# A nanobody against a Flavobacteriaceae acyl carrier protein

A phenylalanine on a loop between two helices marks this site on the target, an acyl carrier protein from Flavobacteriaceae. Around it lie small hydrophobic side chains and several acidic ones. All structures and binding changes here are computed, and none has been checked by measurement.

Target sequence: MKKDFLKNFESILDEEPNFKLEMNSKFRDLDEWDSLTALSLIVMLDEKYNVKLSGDQIKVFETLEDIFNIL

Starting nanobody: QVQLVESGGGLVQTGGSLRLSCAASGRVDMISFWGWFRQAPGKEREFVSSIRDDPIRTFYANSVKGRFTISRDNAKNTVYLQMNSLKAEDTAVYYCAALVPEKTKHRRKNIHFYWGQGTQVTVSS

The two are predicted to dock like this:
């Protein structure tokens, strides 16, 4: 479910997002976005969705919907 | 089971243009994203651009926005990178990549990334 995905994504963040998270959100525009956040996303996708991504693969995605589309 | 072959690289002067091609064969119907990456000598490979279908959406690294355009030809299973206003810093081997979600049983999914062998782009002053 898209709502479940947004909640799971938000859970990787330590702070409130600097904008409302929606499926069309560009996740790299988050103030908290860095290499640690990228790693947390990779771990979350593995744990919650059994999908294994590498750091290079993530680079092709711009929005949350891009990620959701491969789940 | 996807093979990618890049072409169109070469030597060009600063300010010039090149068009790279990436032809895919094999299970091309399974490709979810196409991408271009590049690697200059002594540097790490970096993302350049990506495109996906349904709907068609493109994404660019900040360093190439406004100068490079990624596009697809569905009939030829080919992705293009139009590179305009080339700079010396664009000198690199350019690699095409295809991201293929594993469409199998639902236990664990490994997302496959297939790479071409690369095409050299050299921008001289």
């Amino acid at each position: 479910m898209k709502k479940d995905f947004l909640k799971n994504f938000e859970s990787i963040l330590d702070e409130e997002p600097n904008f409302k998270l929606e499926m069309n959100s560009k996740f790299r525009d988050l103030d908290e976005w860095d290499s640690l956040t990228a790693l947390s996303l990779i771990v979350m996708l593995d744990e919650k969705y059994n999908v294994k991504l590498s750091g290079d693969q993530i680079k092709v995605f711009e929005t949350l919907e891009d990620i959701f589309n491969i789940l | 089971q996807v093979q990618l072959v890049e072409s169109g690289g070469g030597l060009v002067q600063t300010g010039g243009s090149l068009r790279l091609s990436c032809a895919a064969s094999g299970r091309v119907d399974m490709i979810s994203f196409w991408g271009w990456f590049r690697q200059a000598p002594g540097k790490e490979r970096e993302f350049v651009s990506s495109i996906r279908d349904d709907p068609i959406r493109t994404f660019y690294a900040n360093s190439v926005k406004g100068r490079f355009t990624i596009s697809r030809d569905n009939a030829k299973n080919t992705v293009y990178l139009q590179m305009n206003s080339l700079k010396a810093e664009d000198t690199a081997v350019y690699y095409c990549a295809a991201l293929v979600p594993e469409k199998t049983k639902h236990r664990r999914k490994n997302i496959h990334f297939y790479w071409g062998q690369g095409t050299q782009v050299t921008v001289s002053s």

Numbering runs sequentially along each chain, without an antibody scheme. All mutations are in the nanobody, and each mutant is built from and compared with the running best, initially the starting design.

## The acidic rim and hydrophobic center

What does R52L+R108Y do? It underperforms badly in silico. R52 in CDR2 forms a salt bridge with target D66, and R108 in CDR3 forms one with target D46. Neutral replacements can make neither, a plausible cost, though the mutant cannot be placed reliably enough to tell.

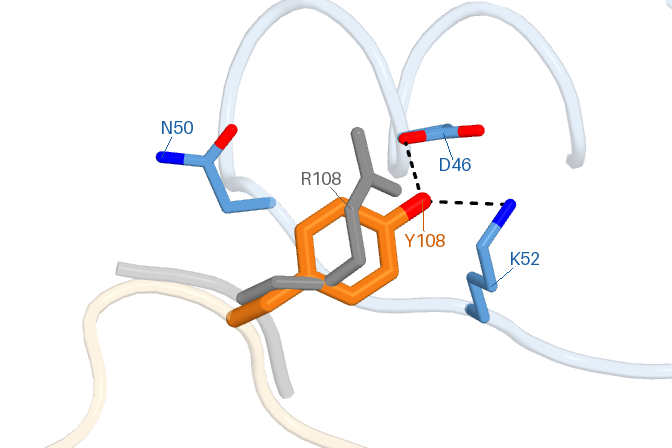
R108Y beside target D46, N50 and K52, with the old side chain gray, the new one orange and target residues blue. Each close-up shows one of several predicted models, with close polar atoms joined by dashes; a bond that most other predictions lack is treated as absent in the text.

How does F33W+H112L fare? Predicted affinity falls sharply, and the binding mode becomes uncertain. F33 in CDR1 rests against target V60, F61 and D66, whereas H112 in CDR3 only grazes target Q57. Tryptophan may fit F33's space poorly.

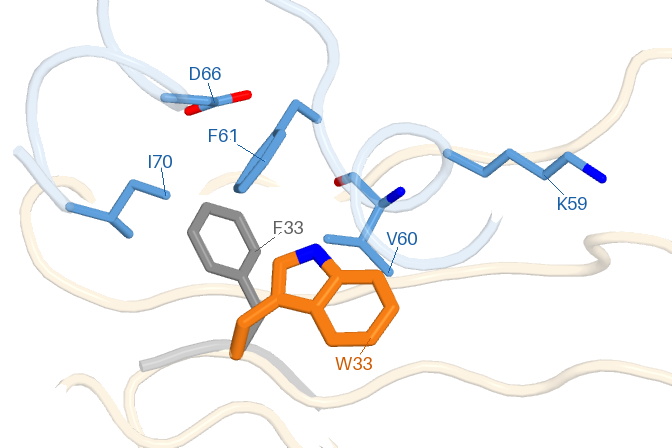
F33W overlaid on the earlier pose, near target V60, F61 and D66.

What about F33H+F113Y? The pair is computed to be strongly unfavorable, with no dependable docking. F113 in CDR3 lies against target D56, Q57 and V60. Both replacements make a ring more polar, which may suit the surface around target V60 poorly.

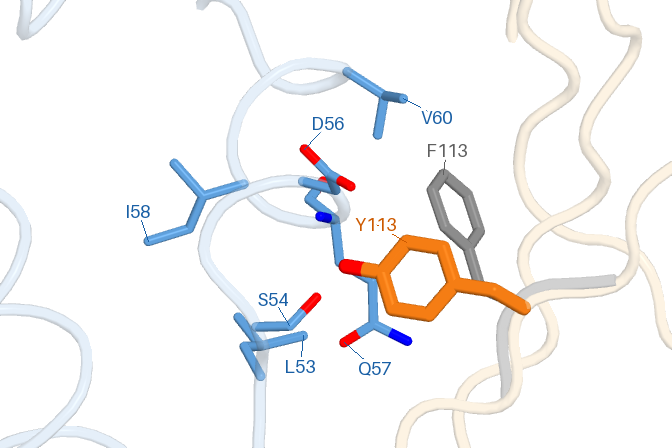
F113Y overlaid on the earlier pose, near target D56, Q57 and V60.

How does R108H+I111L compare? This CDR3 pair is predicted to diminish binding. H108 touches target N50 but lacks arginine's salt bridge to D46. L111 keeps isoleucine's contacts with target V51, L53 and I70 and its backbone hydrogen bond to Q57, but no longer packs against Q57. Nanobody R45 also loses its salt bridge to target D56, and P101 leaves target I70. The lost charge pairs may contribute.

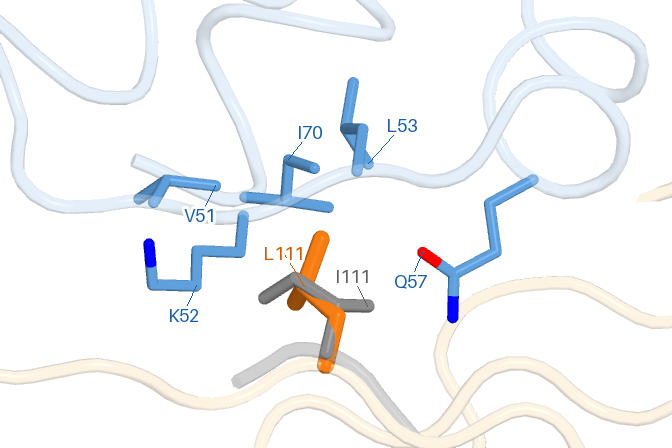
I111L among target V51, L53, Q57 and I70.

What follows from F33Y+F59L? Predicted affinity drops steeply, and no trustworthy complex emerges. Tyrosine adds a hydroxyl to the CDR1 ring, while leucine removes the CDR2 ring that covers target F61 and E62. Either could disturb packing around target F61.

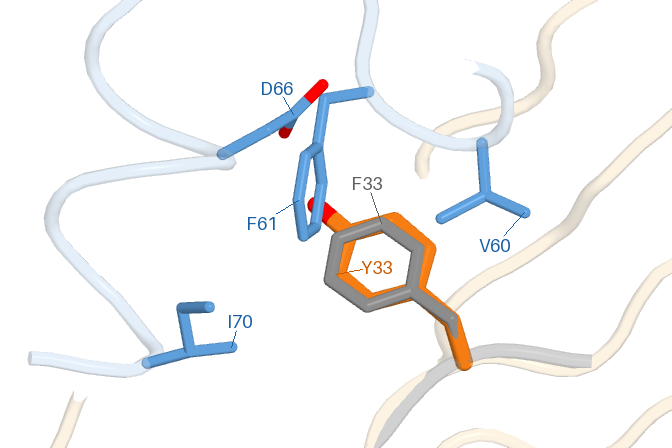
F33Y overlaid on the earlier pose, near target V60, F61 and D66.

How does S50K+P101S perform? It underperforms by a wide margin in silico, leaving its orientation unresolved. S50 in CDR2 nestles against target V60 and hydrogen-bonds to its backbone, so a long, charged lysine probably lacks room. In CDR3, serine replaces the proline ring that meets target I70.

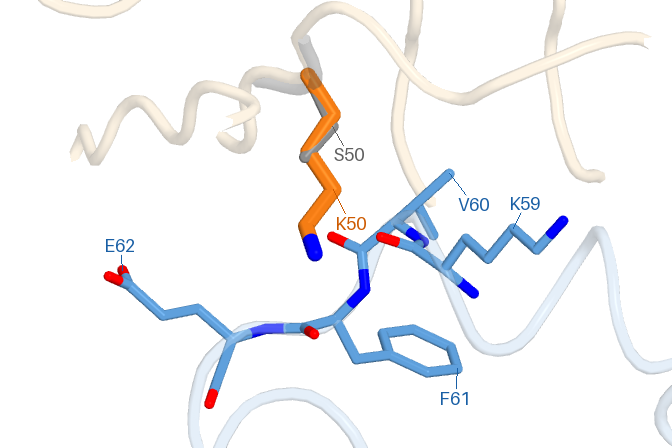
S50K overlaid on the earlier pose, near target K59, V60 and F61.

What happens with R52L+F113Y? This combination is computed to be highly unfavorable, again without a reliable structure. It removes the charge facing target D66 and adds a hydroxyl near target V60. Both mutations have appeared before, but never alone, so their shares cannot be separated.

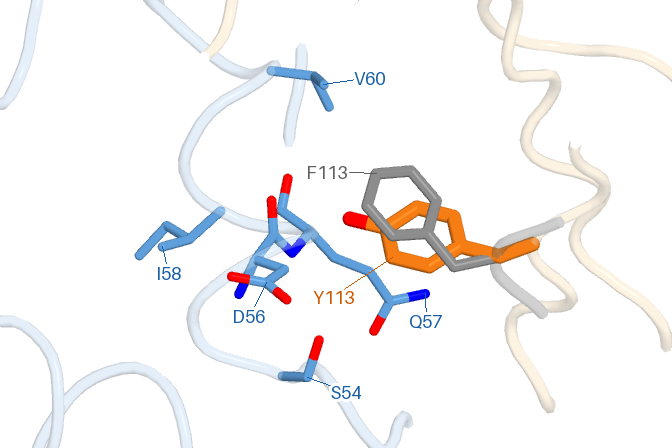
F113Y near target D56, Q57 and V60.

## CDR3 and the target's loop edges

What does K109T+I111V bring? It is predicted to boost binding and becomes the running best. Like lysine, T109 touches target V51 and makes backbone hydrogen bonds with N50 and K52. The shorter V111 gives up target V51 and I70 but keeps L53, Q57 and the hydrogen bond to Q57. Nanobody R108 gains contact with target N50. Threonine and valine are both β-branched and favor an extended backbone, which may steady this strand-like pairing.

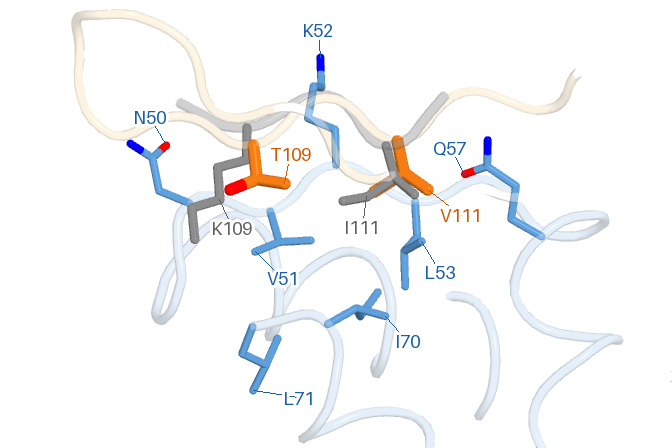
K109T and I111V along target N50, V51, K52, L53 and Q57.

How does S32N+E102I fare? It underperforms in silico. In CDR1, N32 settles against target I70, which serine only brushes, while CDR3 position 102 makes no lasting contact with either side chain. Nanobody R57 gains a salt bridge to target D66, but framework F37 loses target K59 and P101 loses I70. These exchanges do not clearly explain the result.

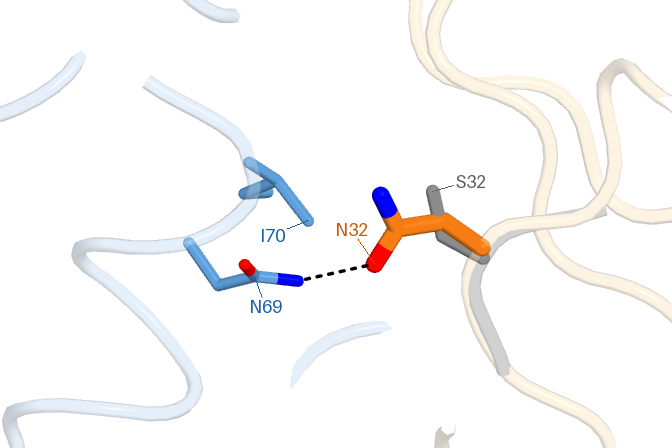
S32N beside target N69 and I70.

And K103R+R107G, both in CDR3? Predicted affinity rises, making this the running best. Position 103 skims target L71 before and after. R107 by now only grazes target N50, whereas G107 hydrogen-bonds to it through the backbone. V111 gains a backbone hydrogen bond with target K52, although F37 loses target K59. Glycine's flexibility may let the loop lie closer, but its effect is not isolated.

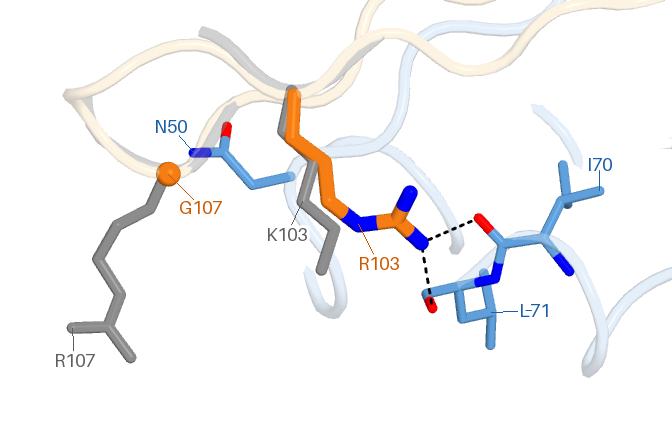
K103R and R107G near target N50, I70 and L71.

What comes of S32N+F113S? The pair is predicted to diminish binding greatly. N32 again meets target I70, and S113 hydrogen-bonds to target Q57, but the ring's packing against D56, Q57 and V60 disappears. So do the backbone bonds from G107 to target N50 and from V111 to target K52, suggesting that the ring helps seat CDR3.

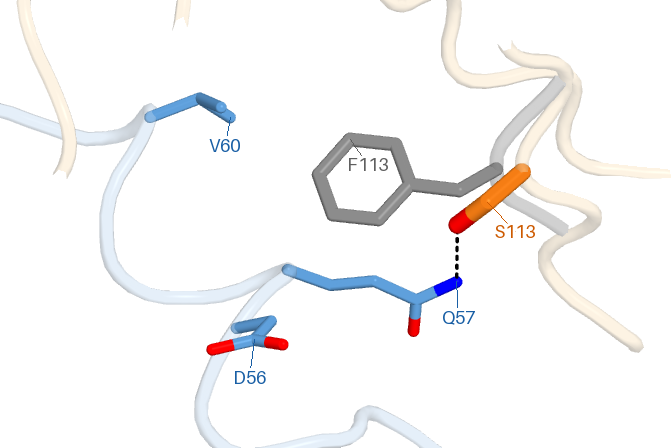
F113S beside target D56, Q57 and V60.

## The face around target V60 and F61

How does S32I+F33S compare? It is computed to be very unfavorable, with no convincing placement. In the running best, F33 reaches target I70 as well as V60, F61 and D66. Serine cannot fill that space, and a hydrophobic isoleucine next door apparently does not compensate.

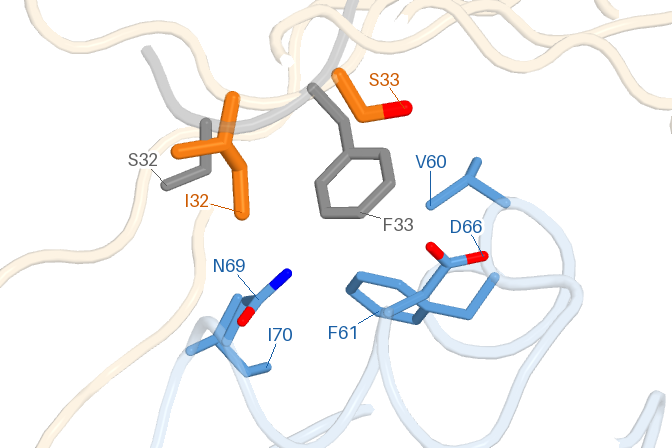
S32I and F33S near target V60, F61, D66 and I70.

What about F33S+R52Y? Predicted affinity falls. The nanobody docks differently, with S33 hydrogen-bonding to target S35 and Y52 lying against target L36. These contacts replace the ring's packing and the salt bridge to target D66, which may together hold the original orientation.

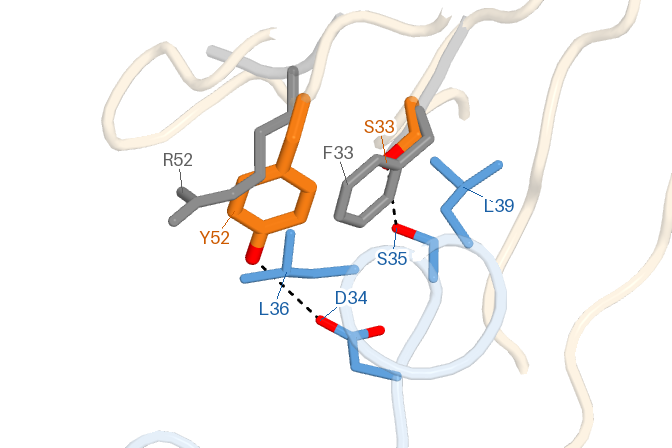
F33S and R52Y near target D34, S35, L36 and L39, with the models superimposed.

What does F33V+H106R do? It underperforms markedly in silico. Of F33's target partners, V33 retains only V60. In CDR3, H106 brushes target N50, while R106 finds no stable partner. R52 gains target N69, but P101 loses target I70 and G107 loses its bond to N50. Valine seems too small to span the patch.

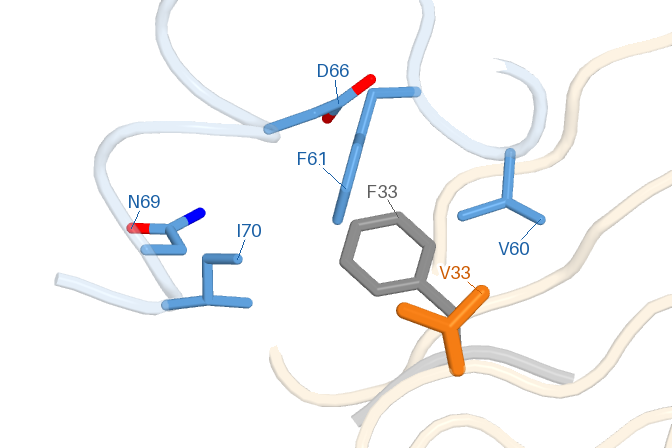
F33V facing target V60, F61, D66 and I70.

How does S50A+R103W perform? Predicted affinity falls a long way, and the complex is poorly defined. Alanine lacks the hydroxyl that can bond to the backbone of target V60, while tryptophan adds bulk where arginine skims target L71. Either could be responsible.

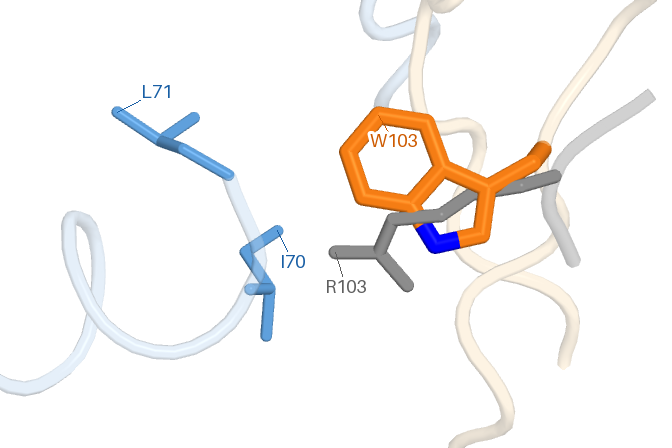
R103W overlaid on the earlier pose, near target I70 and L71.

What results from F33A+H112I? It is computed to be strongly unfavorable. The nanobody shifts to another orientation, where A33 only brushes target S35 and L39. I112 lacks even histidine's light touch on target Q57. Losing the ring probably helps unseat the interface.

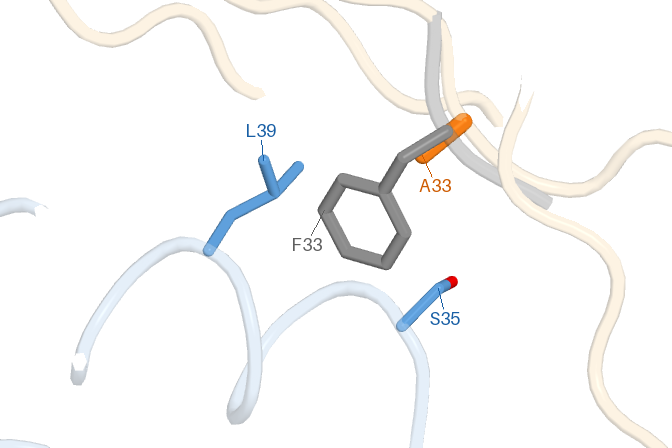
F33A near target S35 and L39, with the models superimposed.

## What the target wants

The overall best carries K103R+R107G+K109T+I111V. It far outperforms the starting design in silico, and its interface is modelled with confidence.

Final nanobody: QVQLVESGGGLVQTGGSLRLSCAASGRVDMISFWGWFRQAPGKEREFVSSIRDDPIRTFYANSVKGRFTISRDNAKNTVYLQMNSLKAEDTAVYYCAALVPERTKHGRTNVHFYWGQGTQVTVSS

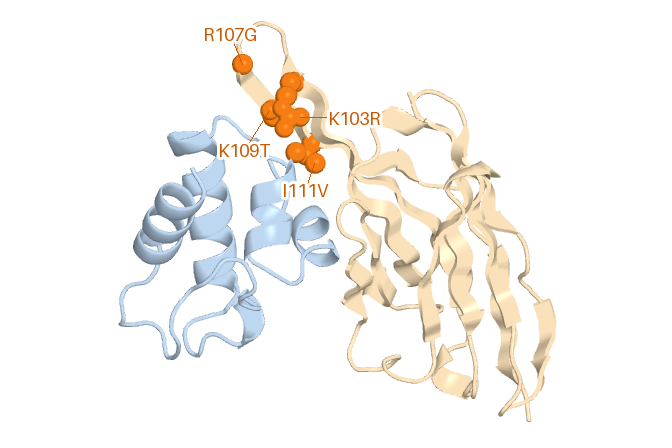
The final complex, with the target pale blue, the nanobody pale orange and the side chains that differ from the start as orange spheres.

The predictions favor hydrophobic cover over target V60, F61 and I70, supplied by nanobody F33, F37, F47, F59, L99, P101 and F113. Every mutant replacing F33 or F113 underperforms in silico, even with another aromatic, although each also carries a second mutation. Position 50 appears to need a small hydrogen-bonding side chain for the backbone of target V60.

Around this center, the models favor arginines facing acids: nanobody R52 with target D66, R57 with E65, and R108 with D46, despite the nearby positive charge of target K52. Along target N50 to L53, they favor backbone pairing, with glycine at nanobody position 107 and compact β-branched residues at 109 and 111.

The predictions argue against resizing the central rings or making them polar, neutralizing R52 or R108, replacing S50, and trading broad packing for an isolated hydrogen bond.